Scientist: The target is an acyl-CoA-binding protein from Neisseriales: MSELEQQFIEMVEAVKNATINFQPNNIEKLKLYAFYKQATIGDIQGECPSVMNMVERAKWNAWNAIKGWSKEKAMQAYIDILKDK

The starting binder is an antibody Fv, with heavy (HC) and light (LC) chains each numbered sequentially: VH: EVQLQESGPSLVKPSQTLSLTCSVTGDSIEKGFWSWIRKFPGNKLEYMGYIDLIGGTDYHPSLKSRISITRDTSKNQYYLQLNSVTTEDTATYYCARLGSGYWGQGTSVTVSS VL: DIVLTQSPATLSVTPGDSVSLSCRASQSVSNVLHWYQQKSHESPRLLIKYISQSLSGIPSRFSGSGSGTDFTLSINSVETEDFGMYFCQQDRKDPLTFGGGTKLEIK

Predicted starting complex, target first:
Amino acid sequence: MSELEQQFIEMVEAVKNATINFQPNNIEKLKLYAFYKQATIGDIQGECPSVMNMVERAKWNAWNAIKGWSKEKAMQAYIDILKDK
Amino acid sequence: EVQLQESGPSLVKPSQTLSLTCSVTGDSIEKGFWSWIRKFPGNKLEYMGYIDLIGGTDYHPSLKSRISITRDTSKNQYYLQLNSVTTEDTATYYCARLGSGYWGQGTSVTVSS
Amino acid sequence: DIVLTQSPATLSVTPGDSVSLSCRASQSVSNVLHWYQQKSHESPRLLIKYISQSLSGIPSRFSGSGSGTDFTLSINSVETEDFGMYFCQQDRKDPLTFGGGTKLEIK
Repeated sequence: MSELEQQFIEMVEAVKNATINFQPNNIEKLKLYAFYKQATIGDIQGECPSVMNMVERAKWNAWNAIKGWSKEKAMQAYIDILKDK
Repeated sequence: EVQLQESGPSLVKPSQTLSLTCSVTGDSIEKGFWSWIRKFPGNKLEYMGYIDLIGGTDYHPSLKSRISITRDTSKNQYYLQLNSVTTEDTATYYCARLGSGYWGQGTSVTVSS
Repeated sequence: DIVLTQSPATLSVTPGDSVSLSCRASQSVSNVLHWYQQKSHESPRLLIKYISQSLSGIPSRFSGSGSGTDFTLSINSVETEDFGMYFCQQDRKDPLTFGGGTKLEIK
């Protein structure tokens, strides 16, 4: 397990367990969602949801926007957004 | 109640850039998908594109090379720029919030010499 | 692009008639098919979402049905206020597309 992977896992657990003072707005929530999915799964899978299903479409769009990113790039982006807080 | 209002020129010369503004009241443009749609003479509707909650854009493939949709969240406005217009871009232009049925009244734009 | 083909292009009726407007998709849109009404000099108005879900304030004489590639908007006992254009719209796949429309006009 790389140092980057260890930092990513630790940061995900810190957010999950609320051990850091972080209150994301909706934009930050979508970015974290997309970075997490790209880091753990890779490129987006499945059908694009209807815009009538606004929250699910926003999640899909956020993940689709980083299609092609390496898992390592997504891990770094996840860590970086939290450091800027 | 969400209200949308288009503004901009009614006449644009060929090869120029069409620029329109959508002013939104009643809700924040950071809470939705905000689109431009146009209706041609003969009543055909064409979806042009949108800007999403985080400022990401999606454009109709036929327009992708010459369209830009942007926003100013401090003014609660979003914008259409359509470059290199021709007479075929003559239409009524609507701004609309996707998924909600909220549309502006439309603004008629004629592209003519 | 998913092409939506509406028929007929024009439907001439007398108030009180019941009518059906057809929308056919070039490939499946599942249940992600919506109907809009546009009266003269007005903006389009969303009538029905997801094939058959009427929005608040839409008269009960409007109903939708269908699945996959074949969809129908039904108007039971047309009223004079119903004349205008009707469009189907899909957002199952990008780009979002509209049908060519059906003009409902007085006979």

Where does it sit?

Colleague: On a target loop carrying E47, S50, V51 and M52, and on helical surface including I27, L30, M54, R57, A58 and N61. The LC mainly meets the loop, and the HC the helices. All the structures and effects we discuss are computed predictions, not measurements.

Scientist: HC G99, in CDR-H3, only grazes target V51 and M52. How does G99I stack up against the parent sequence?

Colleague: Behind it in predicted binding, with no reliable pose. Glycine may leave room for the target loop that a branched side chain takes away.

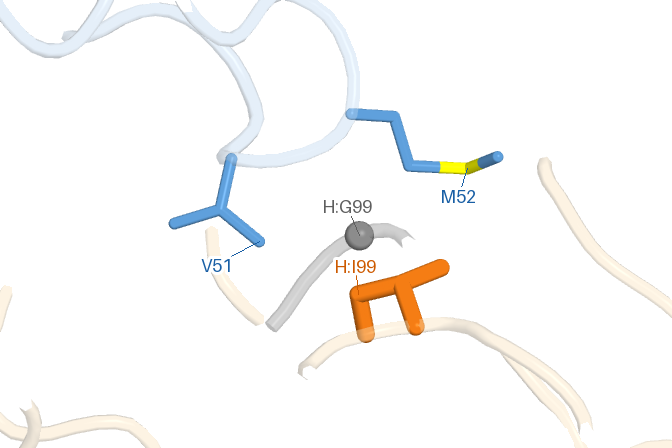
HC G99I beside target V51 and M52, with the old side chain gray, the new one orange and target residues blue. Throughout, dashed lines are the polar contacts of just the one model drawn; some don't hold up in repeat predictions, and the text doesn't count them.

Scientist: HC D58, in CDR-H2, has no consistent target contact. Is D58N favourable or unfavourable?

Colleague: Neither; it is predicted to be neutral. Asparagine makes no lasting contact either, so the charge seems unimportant. We keep aspartate.

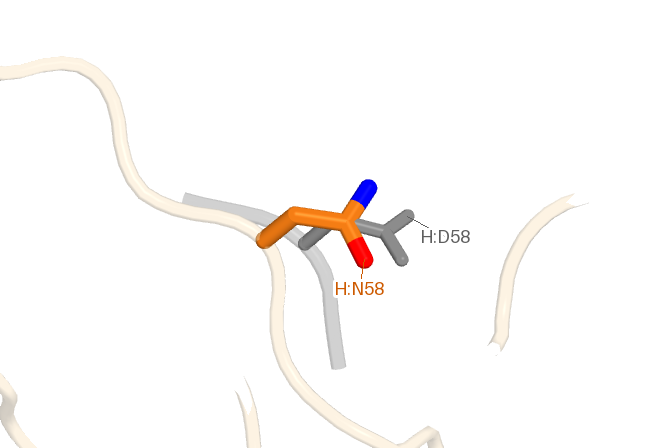
HC D58N, with no target residue near enough to draw.

Scientist: Would G99Y, at that HC glycine skimming target V51 and M52, hurt binding?

Colleague: Yes, it's predicted to hurt, and the pose is uncertain. Branched and aromatic replacements both fall behind, suggesting that space or backbone flexibility matters here.

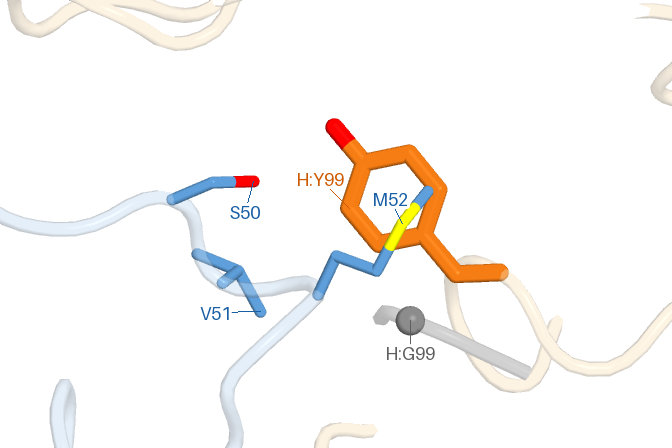
HC G99Y with target S50, V51 and M52.

Scientist: LC Y50, in CDR-L2, lies against target S50 and M52. Does Y50V improve binding?

Colleague: No, it's roughly neutral in the predictions, so tyrosine stays. Valine loses those contacts, and HC L53 leaves target L30. However, LC K49 reaches target M52 and LC D91 gains a backbone hydrogen bond with target R57, which may compensate.

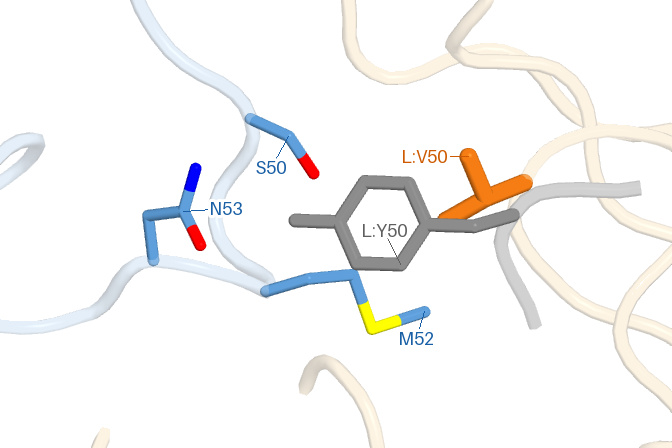
LC Y50V with target S50, M52 and N53.

Scientist: HC Y50, in CDR-H2, hydrogen-bonds to target R57 and N61. How does Y50T compare?

Colleague: It is predicted to fall behind, and no dependable pose emerges. Threonine retains a hydroxyl, but probably cannot reach those partners without tyrosine's long ring.

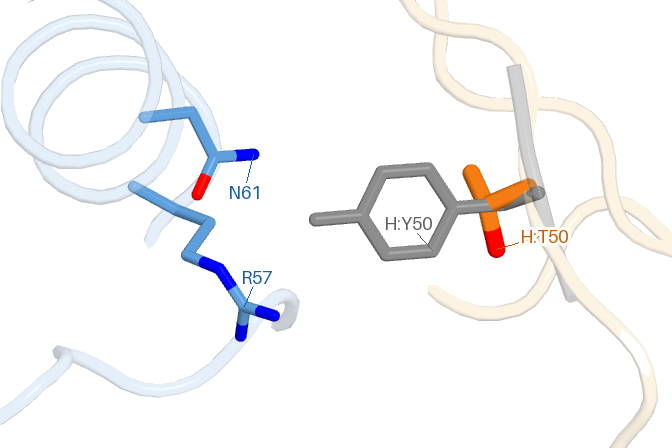
HC Y50T laid onto the parent's pose, with target R57 and N61.

Scientist: HC L53, also in CDR-H2, rests on target L30 and A58. Which way does L53P go?

Colleague: It is favourable for predicted binding and joins the parent sequence. Proline keeps both contacts, while LC K49 gains target M52 and LC D91 loses its packing against target V51. Proline's ring restricts the backbone, so it may steady the CDR while still offering a nonpolar surface.

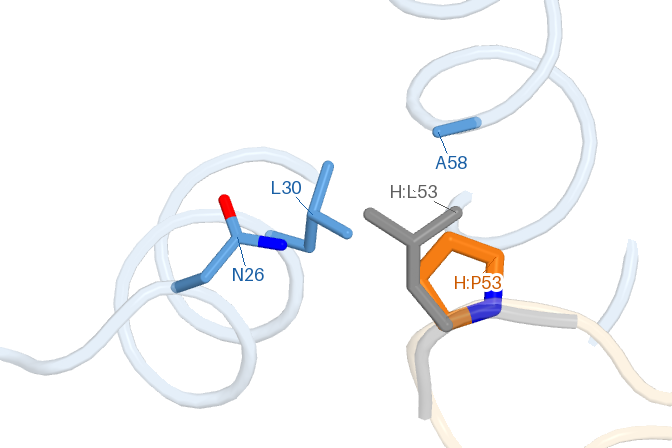
HC L53P with target N26, L30 and A58.

Scientist: HC K31, in CDR-H1, just brushes target N26. Would K31F hurt?

Colleague: No, it should help a great deal, according to the predictions, and we carry it forward. Phenylalanine lies against target N26, L30, M54 and A58, a largely nonpolar patch that probably suits a ring better than a charged lysine. HC F33 also gains target V51. The improvement comes despite HC P53 losing target A58 and HC I54 losing target I27 and L30.

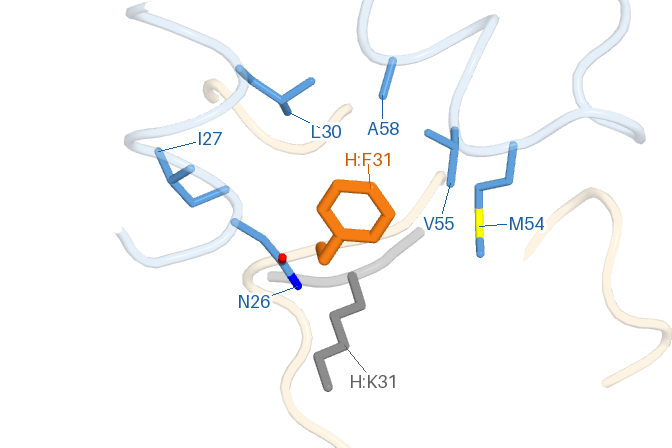
HC K31F with target N26, I27, L30, M54, V55 and A58.

Scientist: Nearby HC I29 makes no regular contact with the target. Does I29D improve binding?

Colleague: No, predicted binding is about level, so isoleucine remains. Aspartate finds no steady partner either. HC F31 loses target M54 and HC P53 loses target L30, apparently at little cost.

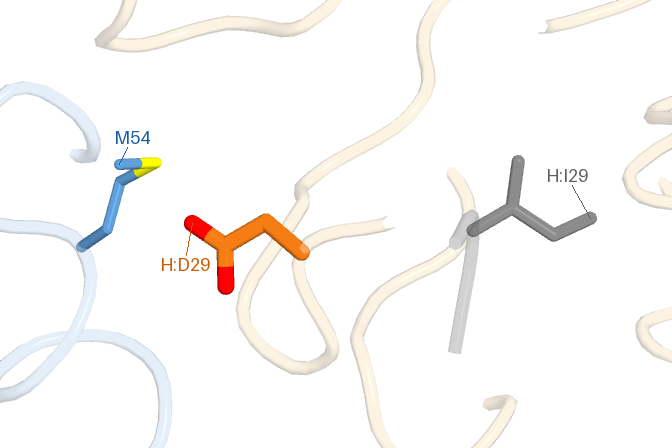
HC I29D near target M54, with the parent laid onto the variant's pose.

Scientist: LC D94, in CDR-L3, starts out salt-bridged to target R57 but only grazes it in the current parent sequence. How does D94W stack up?

Colleague: Behind the parent in predicted binding. Tryptophan makes no stable contact, HC F33 loses target V51, and LC K49 loses target M52. A negative charge near arginine may be useful even when they scarcely touch, or the bulk may disturb the fit.

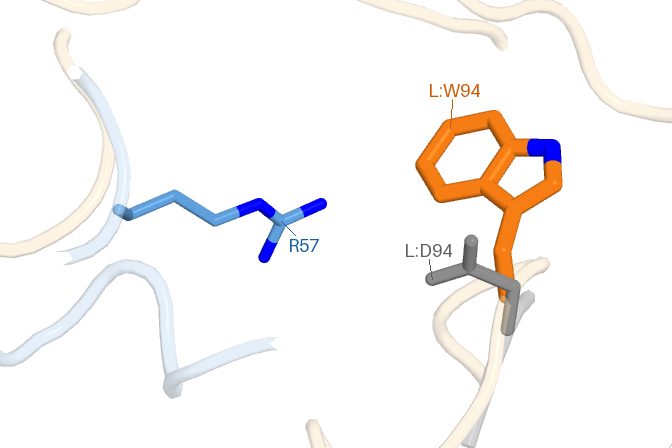
LC D94W with target R57.

Scientist: HC P53 now contacts target L30. Is restoring leucine with P53L favourable or unfavourable?

Colleague: Strongly unfavourable, the predictions say. Leucine still meets target L30, but HC F31 loses target L30 and A58, and HC F33 loses target V51. Proline leads in both comparisons, by more with F31 present, so it may help that ring settle into place.

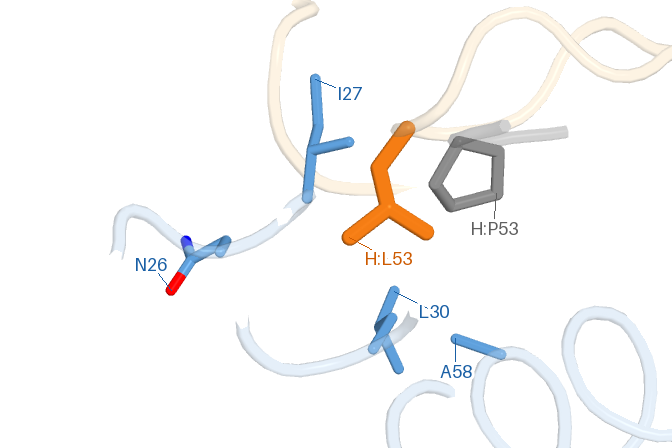
HC P53L with target N26, I27, L30 and A58.

Scientist: HC F33, in CDR-H1, touches target V51, M54, R57, A58 and N61. Would F33N hurt?

Colleague: Yes, it's predicted to hurt badly, leaving no trustworthy pose. The ring spans the target's loop and helix, and a small polar amide probably cannot replace that broad surface.

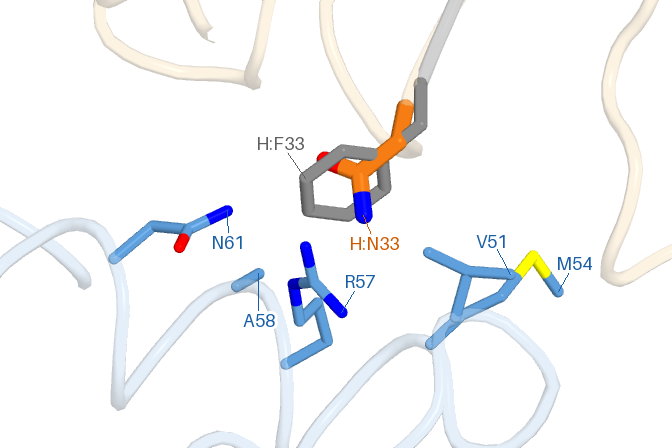
HC F33N with target V51, M54, R57, A58 and N61.

Scientist: LC R92, in CDR-L3, forms a salt bridge with target E47. Does R92I improve binding?

Colleague: No, it makes predicted binding worse. Isoleucine only skims target E47 and C48. LC V32 picks up target S50, while HC F33 loses target V51. The missing charge pair is the likely cost.

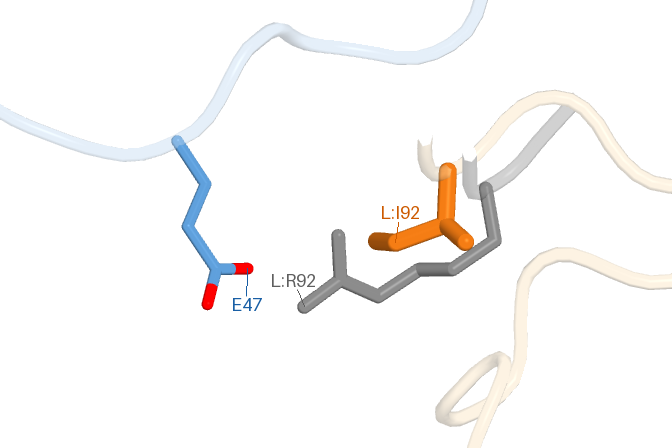
LC R92I with target E47.

Scientist: HC L98, in CDR-H3, sits against target V51. Where does L98G stand against the parent sequence?

Colleague: Far behind in predicted binding. Glycine hardly touches target V51 and M54, and LC K49 loses target M52. New packing of HC P53 on target A58 and LC R92 on target E47 doesn't make up for it. Removing leucine probably leaves a hole beside the target's valine.

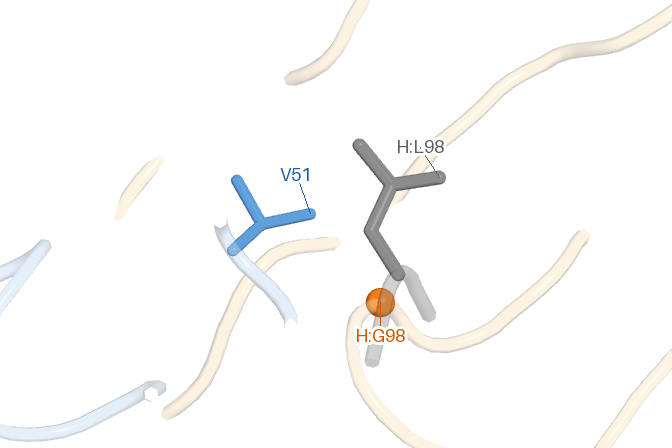
HC L98G with target V51.

Scientist: LC K49, a framework residue, leans on target M52. Is K49Y favourable or unfavourable?

Colleague: It is predicted to be unfavourable. Tyrosine still meets target M52, and LC R92 adds packing against target E47, but LC D91 loses its hydrogen bond to the backbone of target V51. The rigid ring may nudge the target loop where flexible lysine accommodates it.

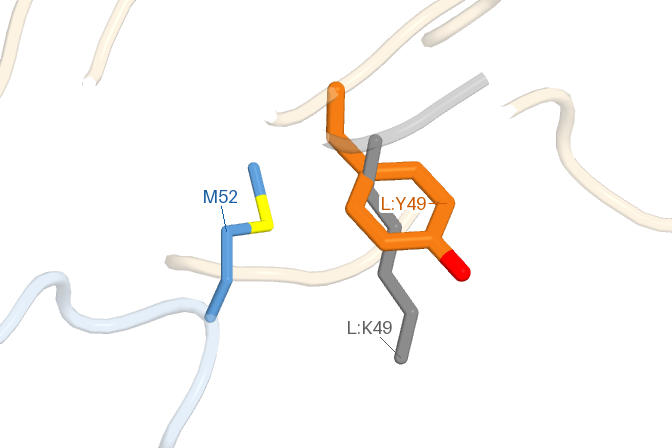
LC K49Y with target M52.

Scientist: LC Y50 still lies against target S50 and M52. Would Y50V hurt now that the parent sequence carries HC P53 and F31?

Colleague: Yes, this time it's predicted to hurt. Valine again holds no steady contact, and HC F33 loses target V51, although HC I54 gains target L30, LC V32 gains target S50 and LC D91 gains packing on target V51. LC K49 already touches target M52 in this parent, so perhaps that earlier compensation is unavailable. A neutral result need not transfer between backgrounds.

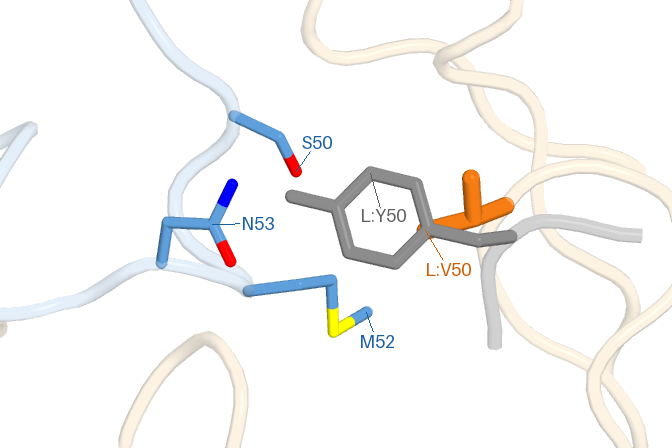
LC Y50V in the updated parent, with target S50, M52 and N53.

Scientist: HC I54, in CDR-H2, currently contacts target A62. Does I54L improve binding?

Colleague: Yes, predicted binding improves, and we keep it. Leucine holds target A62 and adds I27, L30 and K31. It is the same size as isoleucine but branches farther from the backbone, which probably lets it reach both helices.

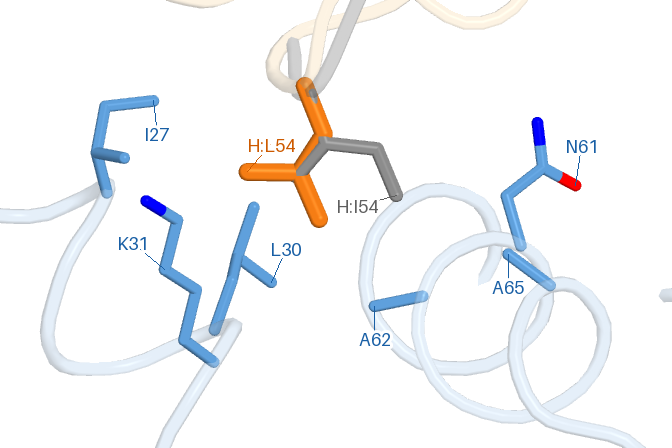
HC I54L with target I27, L30, K31, N61, A62 and A65.

Scientist: Which design is best overall?

Colleague: The one carrying HC K31F, L53P and I54L, with the LC unchanged. It is predicted to bind far better than the start, with a confidently modelled interface. Its sequence is: VH: EVQLQESGPSLVKPSQTLSLTCSVTGDSIEFGFWSWIRKFPGNKLEYMGYIDPLGGTDYHPSLKSRISITRDTSKNQYYLQLNSVTTEDTATYYCARLGSGYWGQGTSVTVSS VL: DIVLTQSPATLSVTPGDSVSLSCRASQSVSNVLHWYQQKSHESPRLLIKYISQSLSGIPSRFSGSGSGTDFTLSINSVETEDFGMYFCQQDRKDPLTFGGGTKLEIK

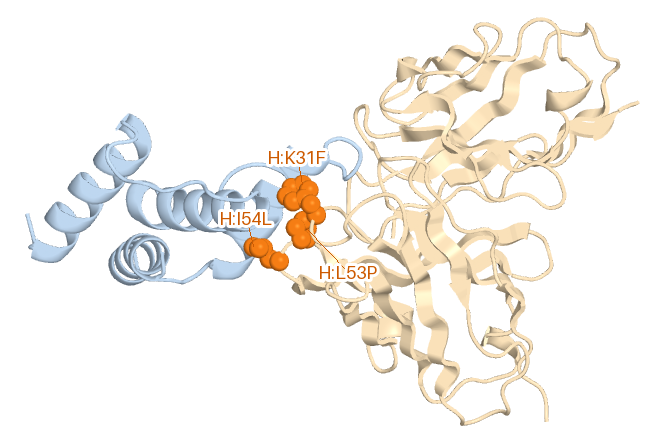
The whole final complex, with the target pale blue, the binder pale orange and side chains differing from the start as orange spheres.

Scientist: So what does this target want from a binder?

Colleague: The predictions favor well-fitted nonpolar side chains over its helices: aromatic rings at HC 31 and 33 covering target L30, M54 and A58 between them, proline at HC 53, and leucine at HC 54 reaching target I27 and A62. On the target loop, they favor HC L98 against V51, with LC K49 and Y50 around M52.

They also favor keeping the polar partners: HC Y50 for target R57 and N61, LC D91 for target S50 and the V51 backbone, LC R92 for target E47, and LC D94 for target R57. The changes they disfavor are adding bulk at HC G99, shrinking HC F33, Y50 or L98, putting tyrosine at LC 49, and trading the CDR-L3 charges at 92 and 94 for hydrophobic side chains.